# Mutating a minibinder against a MutT/nudix-family hydrolase

The target is a MutT/nudix-family hydrolase from Burkholderiales.

Target sequence: MEPQPHPSTPVRRSMRLVLLNGRDELLLMKVALPDRTFWCTIGGGMDAGETPQQAARRELREETGLTDRDVVWGPPVWYGEHRLQRDGVLTLHQETFLLVRTVCTDVSTDRMTEQERQVVKSFKWWSLAALKKTREFVVPPSLVRHLEPLLAGAIPSHTLQIDLGNERRPA

Starting binder: MTEAEKELYRALEEAGKIGKNSIPNRMKALSDFLKRNEDNPDLPLLVYKGLTYIFDAPEEMRK

Predicted structure:
């Protein structure tokens, strides 16, 4: 394994949840802008001092109300990075996607943070077929490409490094 | 970095200087950016970067 480069850039680590129900549907959050909507995986940034597992459990509870007793925790299946610029400073964002399964179908927003409540409109369980058909924006753009083999039973033996973008929309 | 990406970050940076509530201002800026760039084939990635910018700032850059 090559040595890690020594980053001089600020880094943000996030835990995303590939949360699947008993029908192999993926839970996504709807984020609303004034004239359009997006769908993204649940999860978010790790707080200072958290382990990846602590962050994943906290995000699950905050966004869905589900706890450890409601889910079966699987492995980290995907890892991706993207870079942004803030005030002339490059920032690195590291996204880890954790496989999680549940038999529950109802989620609760009672514990959602006020910041999330301002922008998260709803939740939906998406089938793979629906994700392939939708013209709505789903982020990361590569989500469907990587979800399809996962649902066919090809769970990676090690976390797969994925490209978070550059997925072309069907013509 | 593409020109569209530079435009995105400038818009989000300027929106963060307005008033007290940077998240609503940045969400509006993102919406306006998407309208100006709706034909860009990389728009889903630009959306993802914009949402990441708004909600996932590194701790040392949060105020």
């Amino acid at each position: 394994m090559e040595p890690q480069p020594h980053p001089s850039t600020p880094v943000r680590r996030s835990m995303r949840l590939v949360l699947l129900n008993g029908r192999d549907e993926l839970l996504l959050m709807k984020v609303a802008l004034p004239d359009r909507t997006f769908w993204c995986t649940i999860g978010g940034g790790m707080d200072a001092g958290e382990t990846p597992q602590q962050a994943a459990r906290r995000e699950l509870r905050e966004e869905t109300g589900l706890t450890d007793r409601d889910v079966v925790w699987g492995p980290p299946v995907w890892y991706g990075e993207h870079r942004l610029q803030r005030d002339g400073v490059l920032t690195l964002h590291q996204e880890t996607f954790l496989l999680v399964r549940t038999v529950c179908t109802d989620v609760s927003t009672d514990r959602m943070t006020e910041q999330e409540r301002q922008v998260v409109k709803s939740f939906k369980w998406w089938s793979l077929a629906a994700l392939k058909k939708t013209r709505e924006f789903v982020v990361p753009p590569s989500l469907v490409r990587h979800l399809e083999p996962l649902l066919a039973g090809a769970i990676p033996s090690h976390t797969l490094q994925i490209d978070l973008g550059n997925e072309r929309r069907p013509a | 970095m593409t020109e569209a990406e530079k435009e995105l970050y400038r818009a989000l940076e300027e929106a963060g200087k307005i008033g007290k509530n940077s998240i609503p201002n940045r969400m509006k800026a993102l919406s306006d950016f998407l309208k100006r760039n709706e034909d860009n084939p990389d728009l889903p990635l630009l959306v993802y970067k914009g949402l990441t910018y708004i909600f996932d700032a590194p701790e040392e850059m949060r105020k």

All structures and binding changes here are computed predictions, not experimental observations.

## Mutant 1

Would the binder be predicted to bind better or worse after Tyr9→Glu + Leu51→Glu + Met61→His? Tyr9 rests on target Leu84 and Gln85, Leu51 on target Phe38, and Met61 on target Pro10, Arg86 and Thr91.

Prediction: Far worse, with no reliable placement on the target. Charges at hydrophobic contacts may be responsible. The starting binder remains the template, the best design so far.

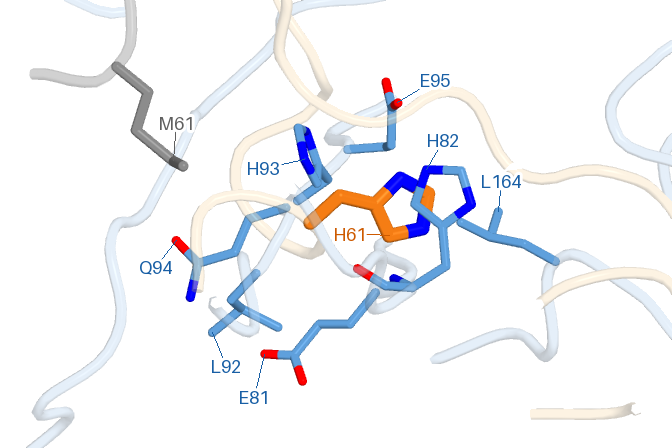
Met61→His overlaid on the template's pose, with the old side chain gray, the new one orange, and target residues including His82, His93 and Glu95 blue. Each close-up shows one of several predicted models, with close polar atoms joined by dashes; some don't hold up in repeat predictions, and the text doesn't count them.

## Mutant 2

Does Glu5→Lys + Leu34→Lys + Glu59→Arg disrupt the modelled association with the target? Leu34 lies against target Arg36 and Phe38, while the glutamates graze target Arg83 and Ala48, respectively.

Prediction: Yes, severely, and no dependable pose emerges. Lys34 may trade hydrophobic packing for repulsion from target Arg36.

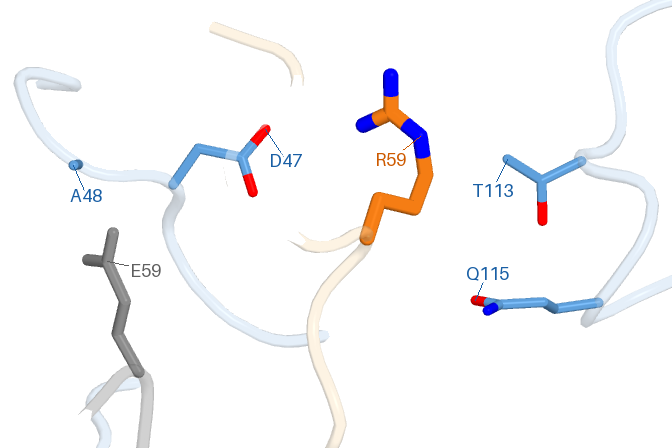
Glu59→Arg overlaid on the template's pose, near target Asp47 and Ala48.

## Mutant 3

Is the Ala57→Val mutant expected to bind worse? Ala57 only brushes target Arg12 and Arg86.

Prediction: No, about equally. Valine's contacts are just as marginal, probably burying little extra surface. The template stays.

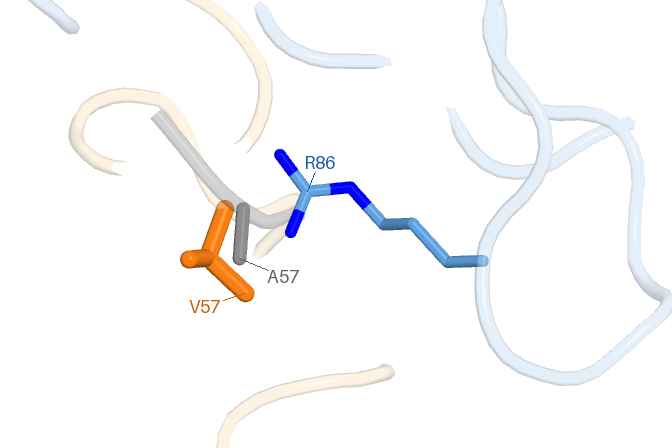
Ala57→Val beside target Arg86.

## Mutant 4

Would predicted binding be better or worse after Leu45→Phe + Phe55→Tyr + Ala57→Ser? Leu45 touches target Gly165, Phe55 meets target Val119, and Ala57 skims target Arg12 and Arg86.

Prediction: Neither, it should be similar. Phe45 adds target Pro141, Asp163 and Leu164, and Tyr55 hydrogen-bonds to target Glu63 and Glu116. The cost of dehydrating polar groups may offset these gains.

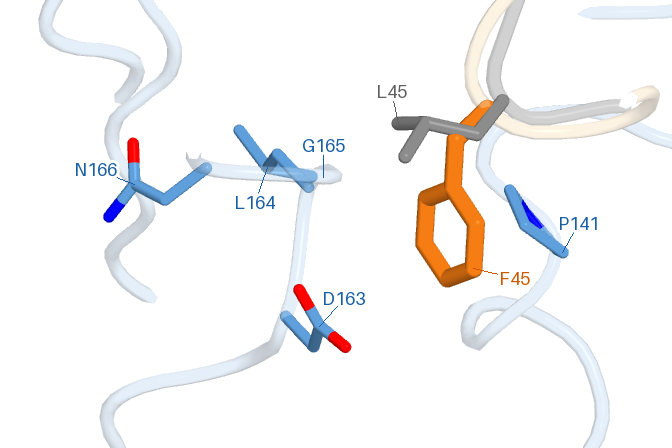
Leu45→Phe with target Pro141 and Asp163 through Asn166.

## Mutant 5

Does Glu13→Asp disrupt the computed association? Glu13, in the binder's first helix, sits against the similarly charged target Asp87.

Prediction: No, association is promoted. The shorter side chain hydrogen-bonds to the backbone of target Asp87, which plausibly outweighs the remaining repulsion. This mutant becomes the template.

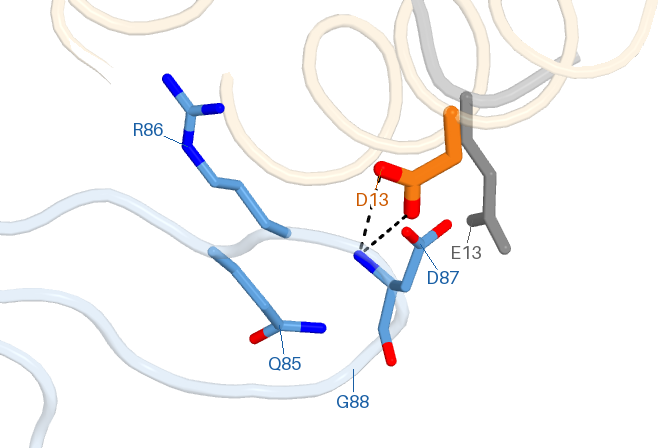
Glu13→Asp beside target Arg86 and Asp87.

## Mutant 6

Is the Tyr9→Phe mutant predicted to bind worse? Tyr9 covers target Leu84 and Gln85 and, in this template, hydrogen-bonds to the backbone of target Arg83.

Prediction: No, about equally. Phe9 loses the hydrogen bond but keeps the packing, suggesting that the hydroxyl is dispensable. The template is unchanged.

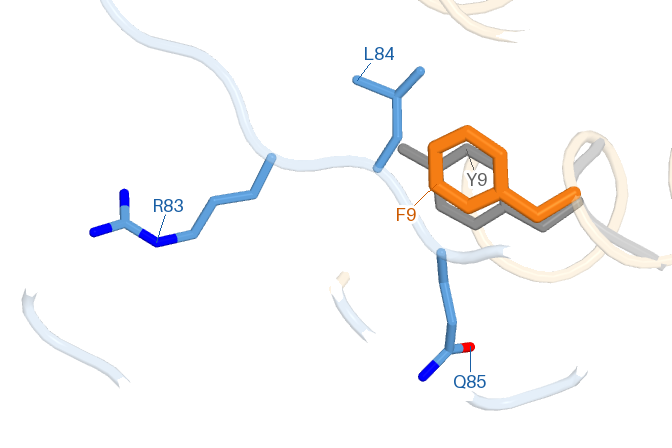
Tyr9→Phe with target Arg83, Leu84 and Gln85.

## Mutant 7

Would the binder be expected to bind better or worse after Leu30→Ser + Lys35→Glu + Leu51→Ile? The leucines contact target Leu33 and Phe38, respectively, and Lys35 forms a salt bridge with target Asp35.

Prediction: Much worse, apparently, with no trustworthy pose. Glu35 probably turns attraction into repulsion, while the other mutations may loosen hydrophobic packing.

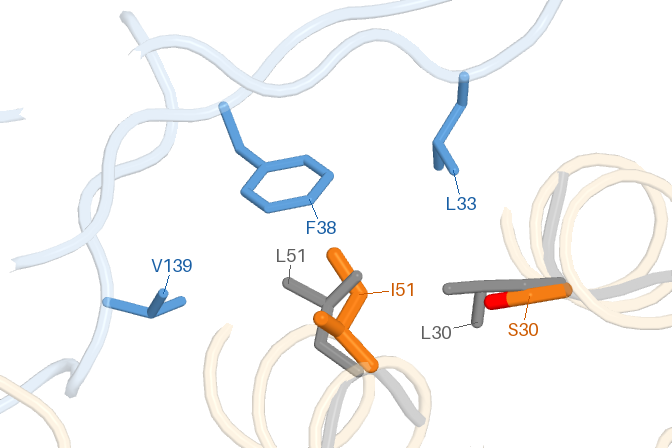
Leu51→Ile + Leu30→Ser overlaid on the template's pose, near target Leu33, Phe38 and Val139.

## Mutant 8

Does Tyr9→Phe + Leu45→Tyr + Glu60→Asp disrupt the modelled association? Tyr9 engages target Arg83 through Gln85, Leu45 target Gly165, and Glu60 target Pro10.

Prediction: No, association improves, and all three mutations enter the template. Phe9 keeps its packing, Tyr45 adds target Pro141, Asp163 and Leu164, and Asp60 has no lasting contact. The cause is unclear: Phe9 alone is neutral, and mutant 4 makes the same contacts from position 45 without benefit.

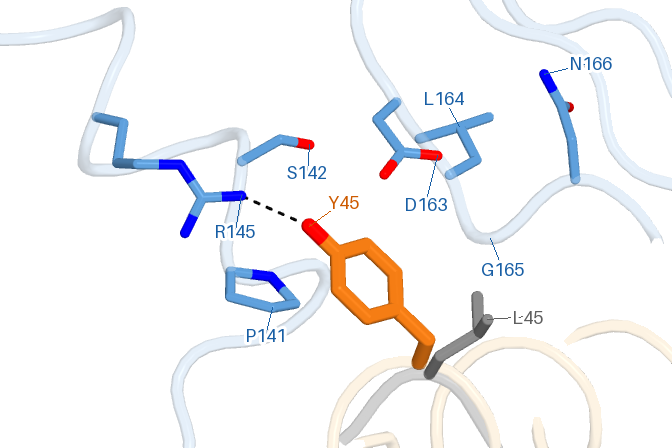
Leu45→Tyr with target Pro141, Asp163, Leu164 and Gly165.

## Mutant 9

Is the Phe9→Thr + Leu34→Phe + Tyr48→His mutant expected to bind worse? Phe9 touches target Leu84 and Gln85, and Leu34 target Arg36 and Phe38. Tyr48 nestles among target His82, Val139, Pro140 and Leu164, hydrogen-bonding to target Glu95.

Prediction: Yes, far worse. Thr9 loses target Leu84, Phe34 exchanges target Phe38 for Phe137, and His48 keeps the hydrogen bond but no longer presses against target Glu95. These packing losses may add up.

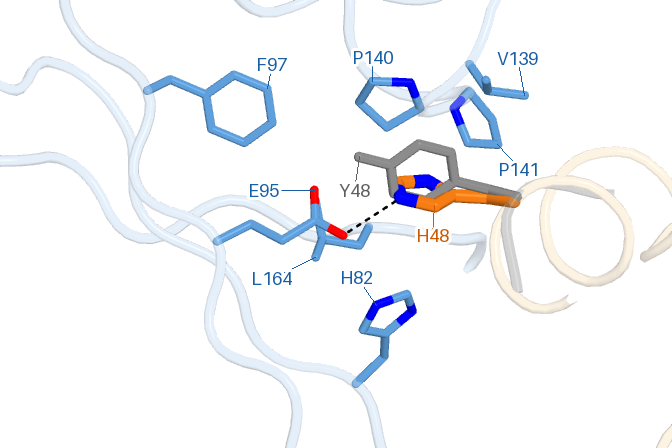
Tyr48→His among target His82, Glu95, Val139 and Pro140.

## Mutant 10

Would computed binding be better or worse after Leu43→Phe? Leu43, in the binder's third helix, leans on target Phe137.

Prediction: Neither, it should be similar. Phe43 keeps the same partner, which seems to accept either hydrophobic side chain. The template retains leucine.

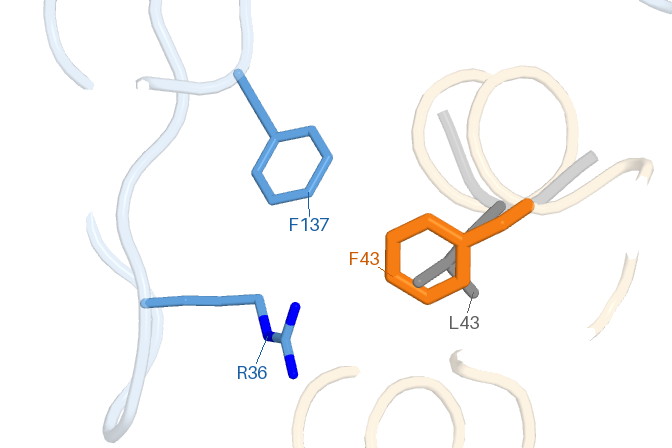
Leu43→Phe near target Arg36 and Phe137.

## Mutant 11

Does Ser22→Pro disrupt the predicted association? Ser22 lies in a binder loop without a stable target contact.

Prediction: No, association is essentially unaffected. Pro22 also lacks a partner, which probably explains the tolerance.

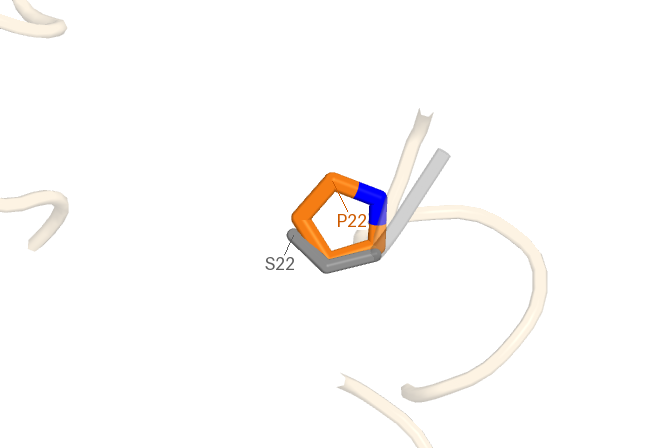
Ser22→Pro, with no target residue close enough to draw.

## Mutant 12

Is the Glu5→Gln + Tyr45→His + Arg62→Tyr mutant predicted to bind worse? Glu5 lies near target Glu167, and Tyr45 spans target Pro141 and Asp163 through Gly165. Arg62 pairs with target Asp47 but approaches target Arg12.

Prediction: No, about equally. Gln5 and Tyr62 disengage, and His45 touches only target Gly165 and Asn166. Relief of like-charge repulsion may balance the lost contacts.

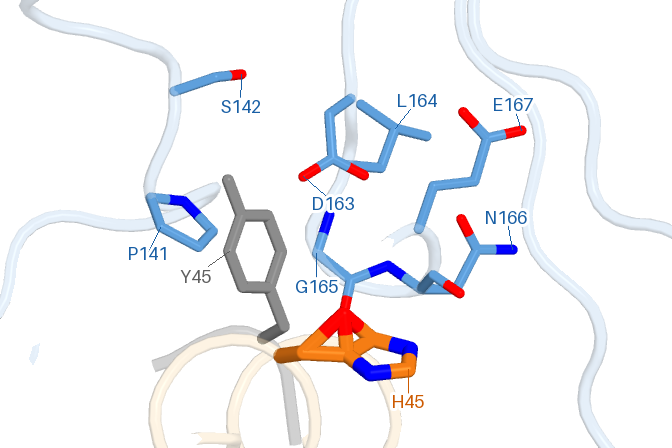
Tyr45→His near target Pro141, Gly165 and Asn166.

## Mutant 13

Would the binder be expected to bind better or worse after Phe55→Val + Glu59→Asp + Arg62→Lys? Phe55 contacts target Val119, Glu59 grazes target Ala48, and Arg62 bridges to target Asp47 near target Arg12.

Prediction: Neither, it should be similar. Val55 still reaches target Val119, while Asp59 and Lys62 make no lasting contact, suggesting that those two positions contribute little in this template.

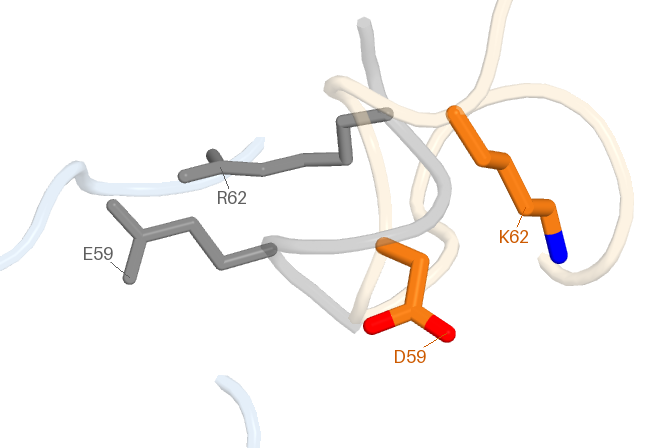
Arg62→Lys + Glu59→Asp, with the template overlaid on the new pose and no target residue within drawing range.

## Mutant 14

Does Phe9→Ile + Asp13→Leu + Phe55→Met disrupt the computed association? Phe9 and Asp13 together hold target Leu84 through Asp87, and Phe55 meets target Val119.

Prediction: Yes, association is weakened. Ile9 and Leu13 scarcely reach that stretch, and the hydrogen bond to target Asp87 disappears. Met55 keeps its partner and adds target Glu116, so the first two mutations are likelier causes.

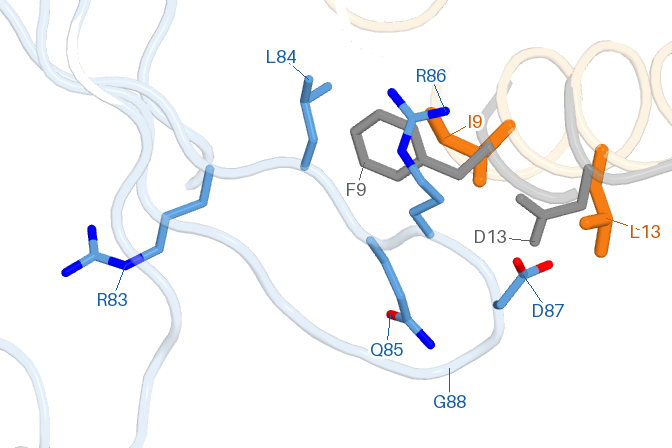
Asp13→Leu + Phe9→Ile along target Arg83 through Gly88.

## Mutant 15

Is the Thr2→Tyr + Asp13→Lys + Arg62→Phe mutant expected to bind worse? Thr2 has no regular partner, Asp13 hydrogen-bonds to the backbone of target Asp87, and Arg62 pairs with target Asp47.

Prediction: Yes, far worse. Lys13 gains a salt bridge with target Asp87, but the backbone bond goes and binder Phe9 slips off target Leu84 and Gln85. Tyr2 and Phe62 make only glancing contact. Charge pairing seemingly cannot replace the lost fit.

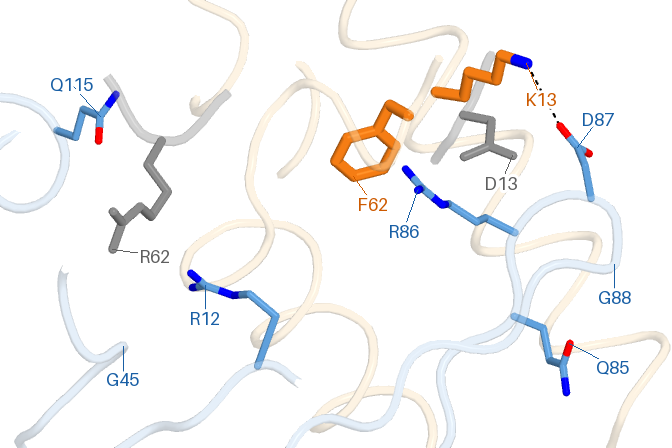
Asp13→Lys + Arg62→Phe with target Arg12, Arg86 and Asp87.

## Mutant 16

Would predicted binding be better or worse after Leu43→Phe + Tyr45→Ala + Pro58→Val? Leu43 touches target Phe137, Tyr45 target Pro141 and Asp163 through Gly165, and Pro58 target Arg86.

Prediction: Better, and this mutant becomes the template. Phe43 keeps its partner, Ala45 retains only target Gly165, and Val58 meets target Gln115 and Glu116. Removing proline may let the third helix settle differently, though that mutation is not tested alone.

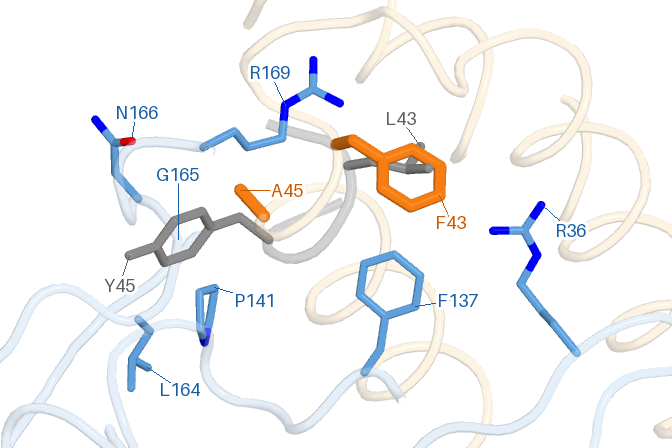
Tyr45→Ala + Leu43→Phe near target Phe137, Pro141 and Gly165.

## Mutant 17

Does Ala57→Val disrupt this template's modelled association with the target? Ala57 just skims target Arg86.

Prediction: No, association is about the same. Val57 now rests against target Arg86, and binder Asp56 forms a salt bridge with that arginine. Lost contacts with target Gln118 and Arg12 may cancel the gain.

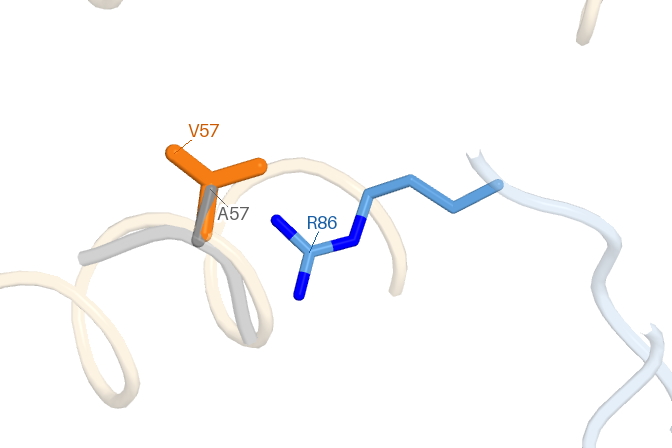
Ala57→Val next to target Arg86.

## Mutant 18

Is the Lys28→Ser + Ile54→Val + Glu59→Trp mutant predicted to bind worse? Lys28 brushes target Pro34, and Ile54 touches target Val119. Binder Glu59 bonds to target Arg12 and Gly45, near the target's own Glu59.

Prediction: No, about equally. Ser28 disengages and Val54 keeps its partner. Trp59 lies on target Gly45, Met46, Asp47 and Arg58, perhaps replacing polar bonds with comparable packing.

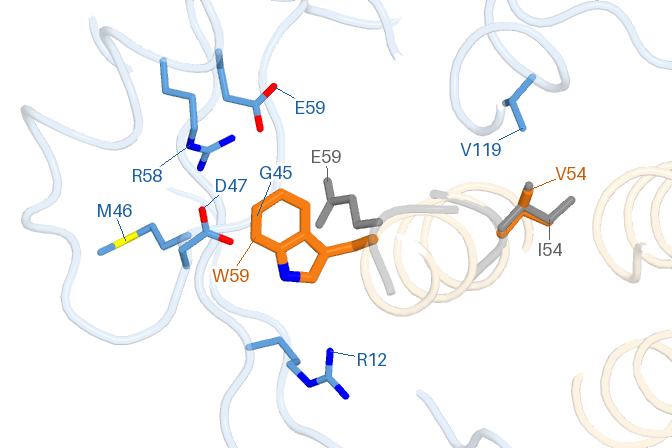
Glu59→Trp + Ile54→Val with target Arg12, Gly45, Arg58 and Val119.

## Mutant 19

Would the binder be expected to bind better or worse after Ile18→Leu? Ile18 occupies a binder loop with no persistent target contact.

Prediction: Neither, it should be similar, probably because Leu18 also stays out of the interface.

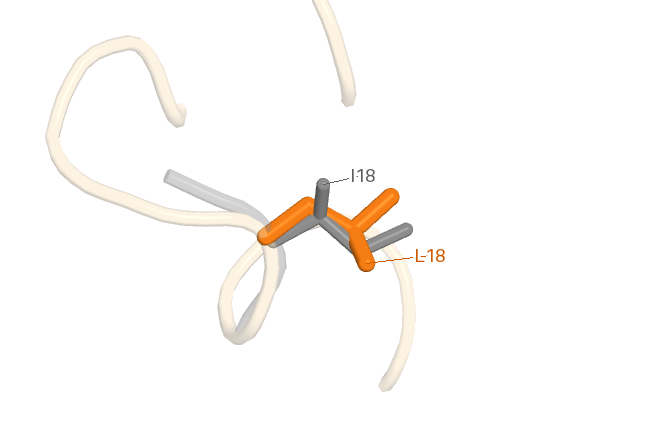
Ile18→Leu, with no target residue near enough to show.

## What this target wants

The best design is mutant 16, predicted to bind far better than the start. It carries Tyr9→Phe + Glu13→Asp + Leu43→Phe + Leu45→Ala + Pro58→Val + Glu60→Asp.

Final binder: MTEAEKELFRALDEAGKIGKNSIPNRMKALSDFLKRNEDNPDFPALVYKGLTYIFDAVEDMRK

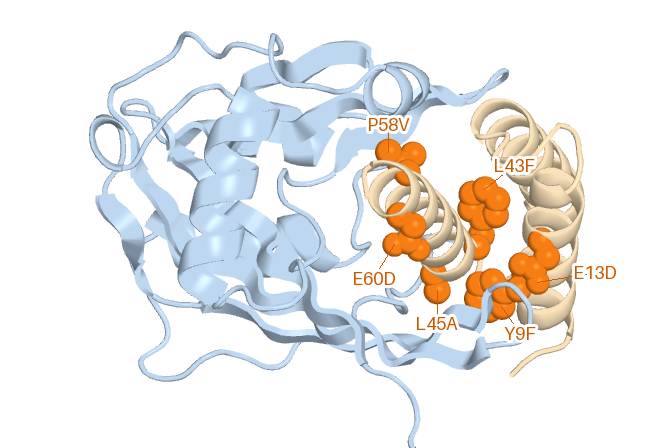
The final complex, with the target pale blue, the binder pale orange and side chains that differ from the start as orange spheres.

In the binder's first helix, the predictions favor an aromatic ring at position 9 against target Leu84 and Gln85, and aspartate at 13 for the backbone of target Asp87. Glu13→Asp is the only gain traced to a single mutation.

They also favor keeping binder leucines 30, 34 and 51 on target Leu33 and Phe38, Lys35 opposite target Asp35, and Tyr48 bonded to target Glu95. Binder positions 43 and 55 accept different hydrophobic side chains, 45 needs no bulk, and valine may suit 58 better than proline.

Judging from combined mutations, the changes to avoid are charges at the hydrophobic leucine contacts, charge reversal at binder position 13 or 35, and loss of the ring at 9.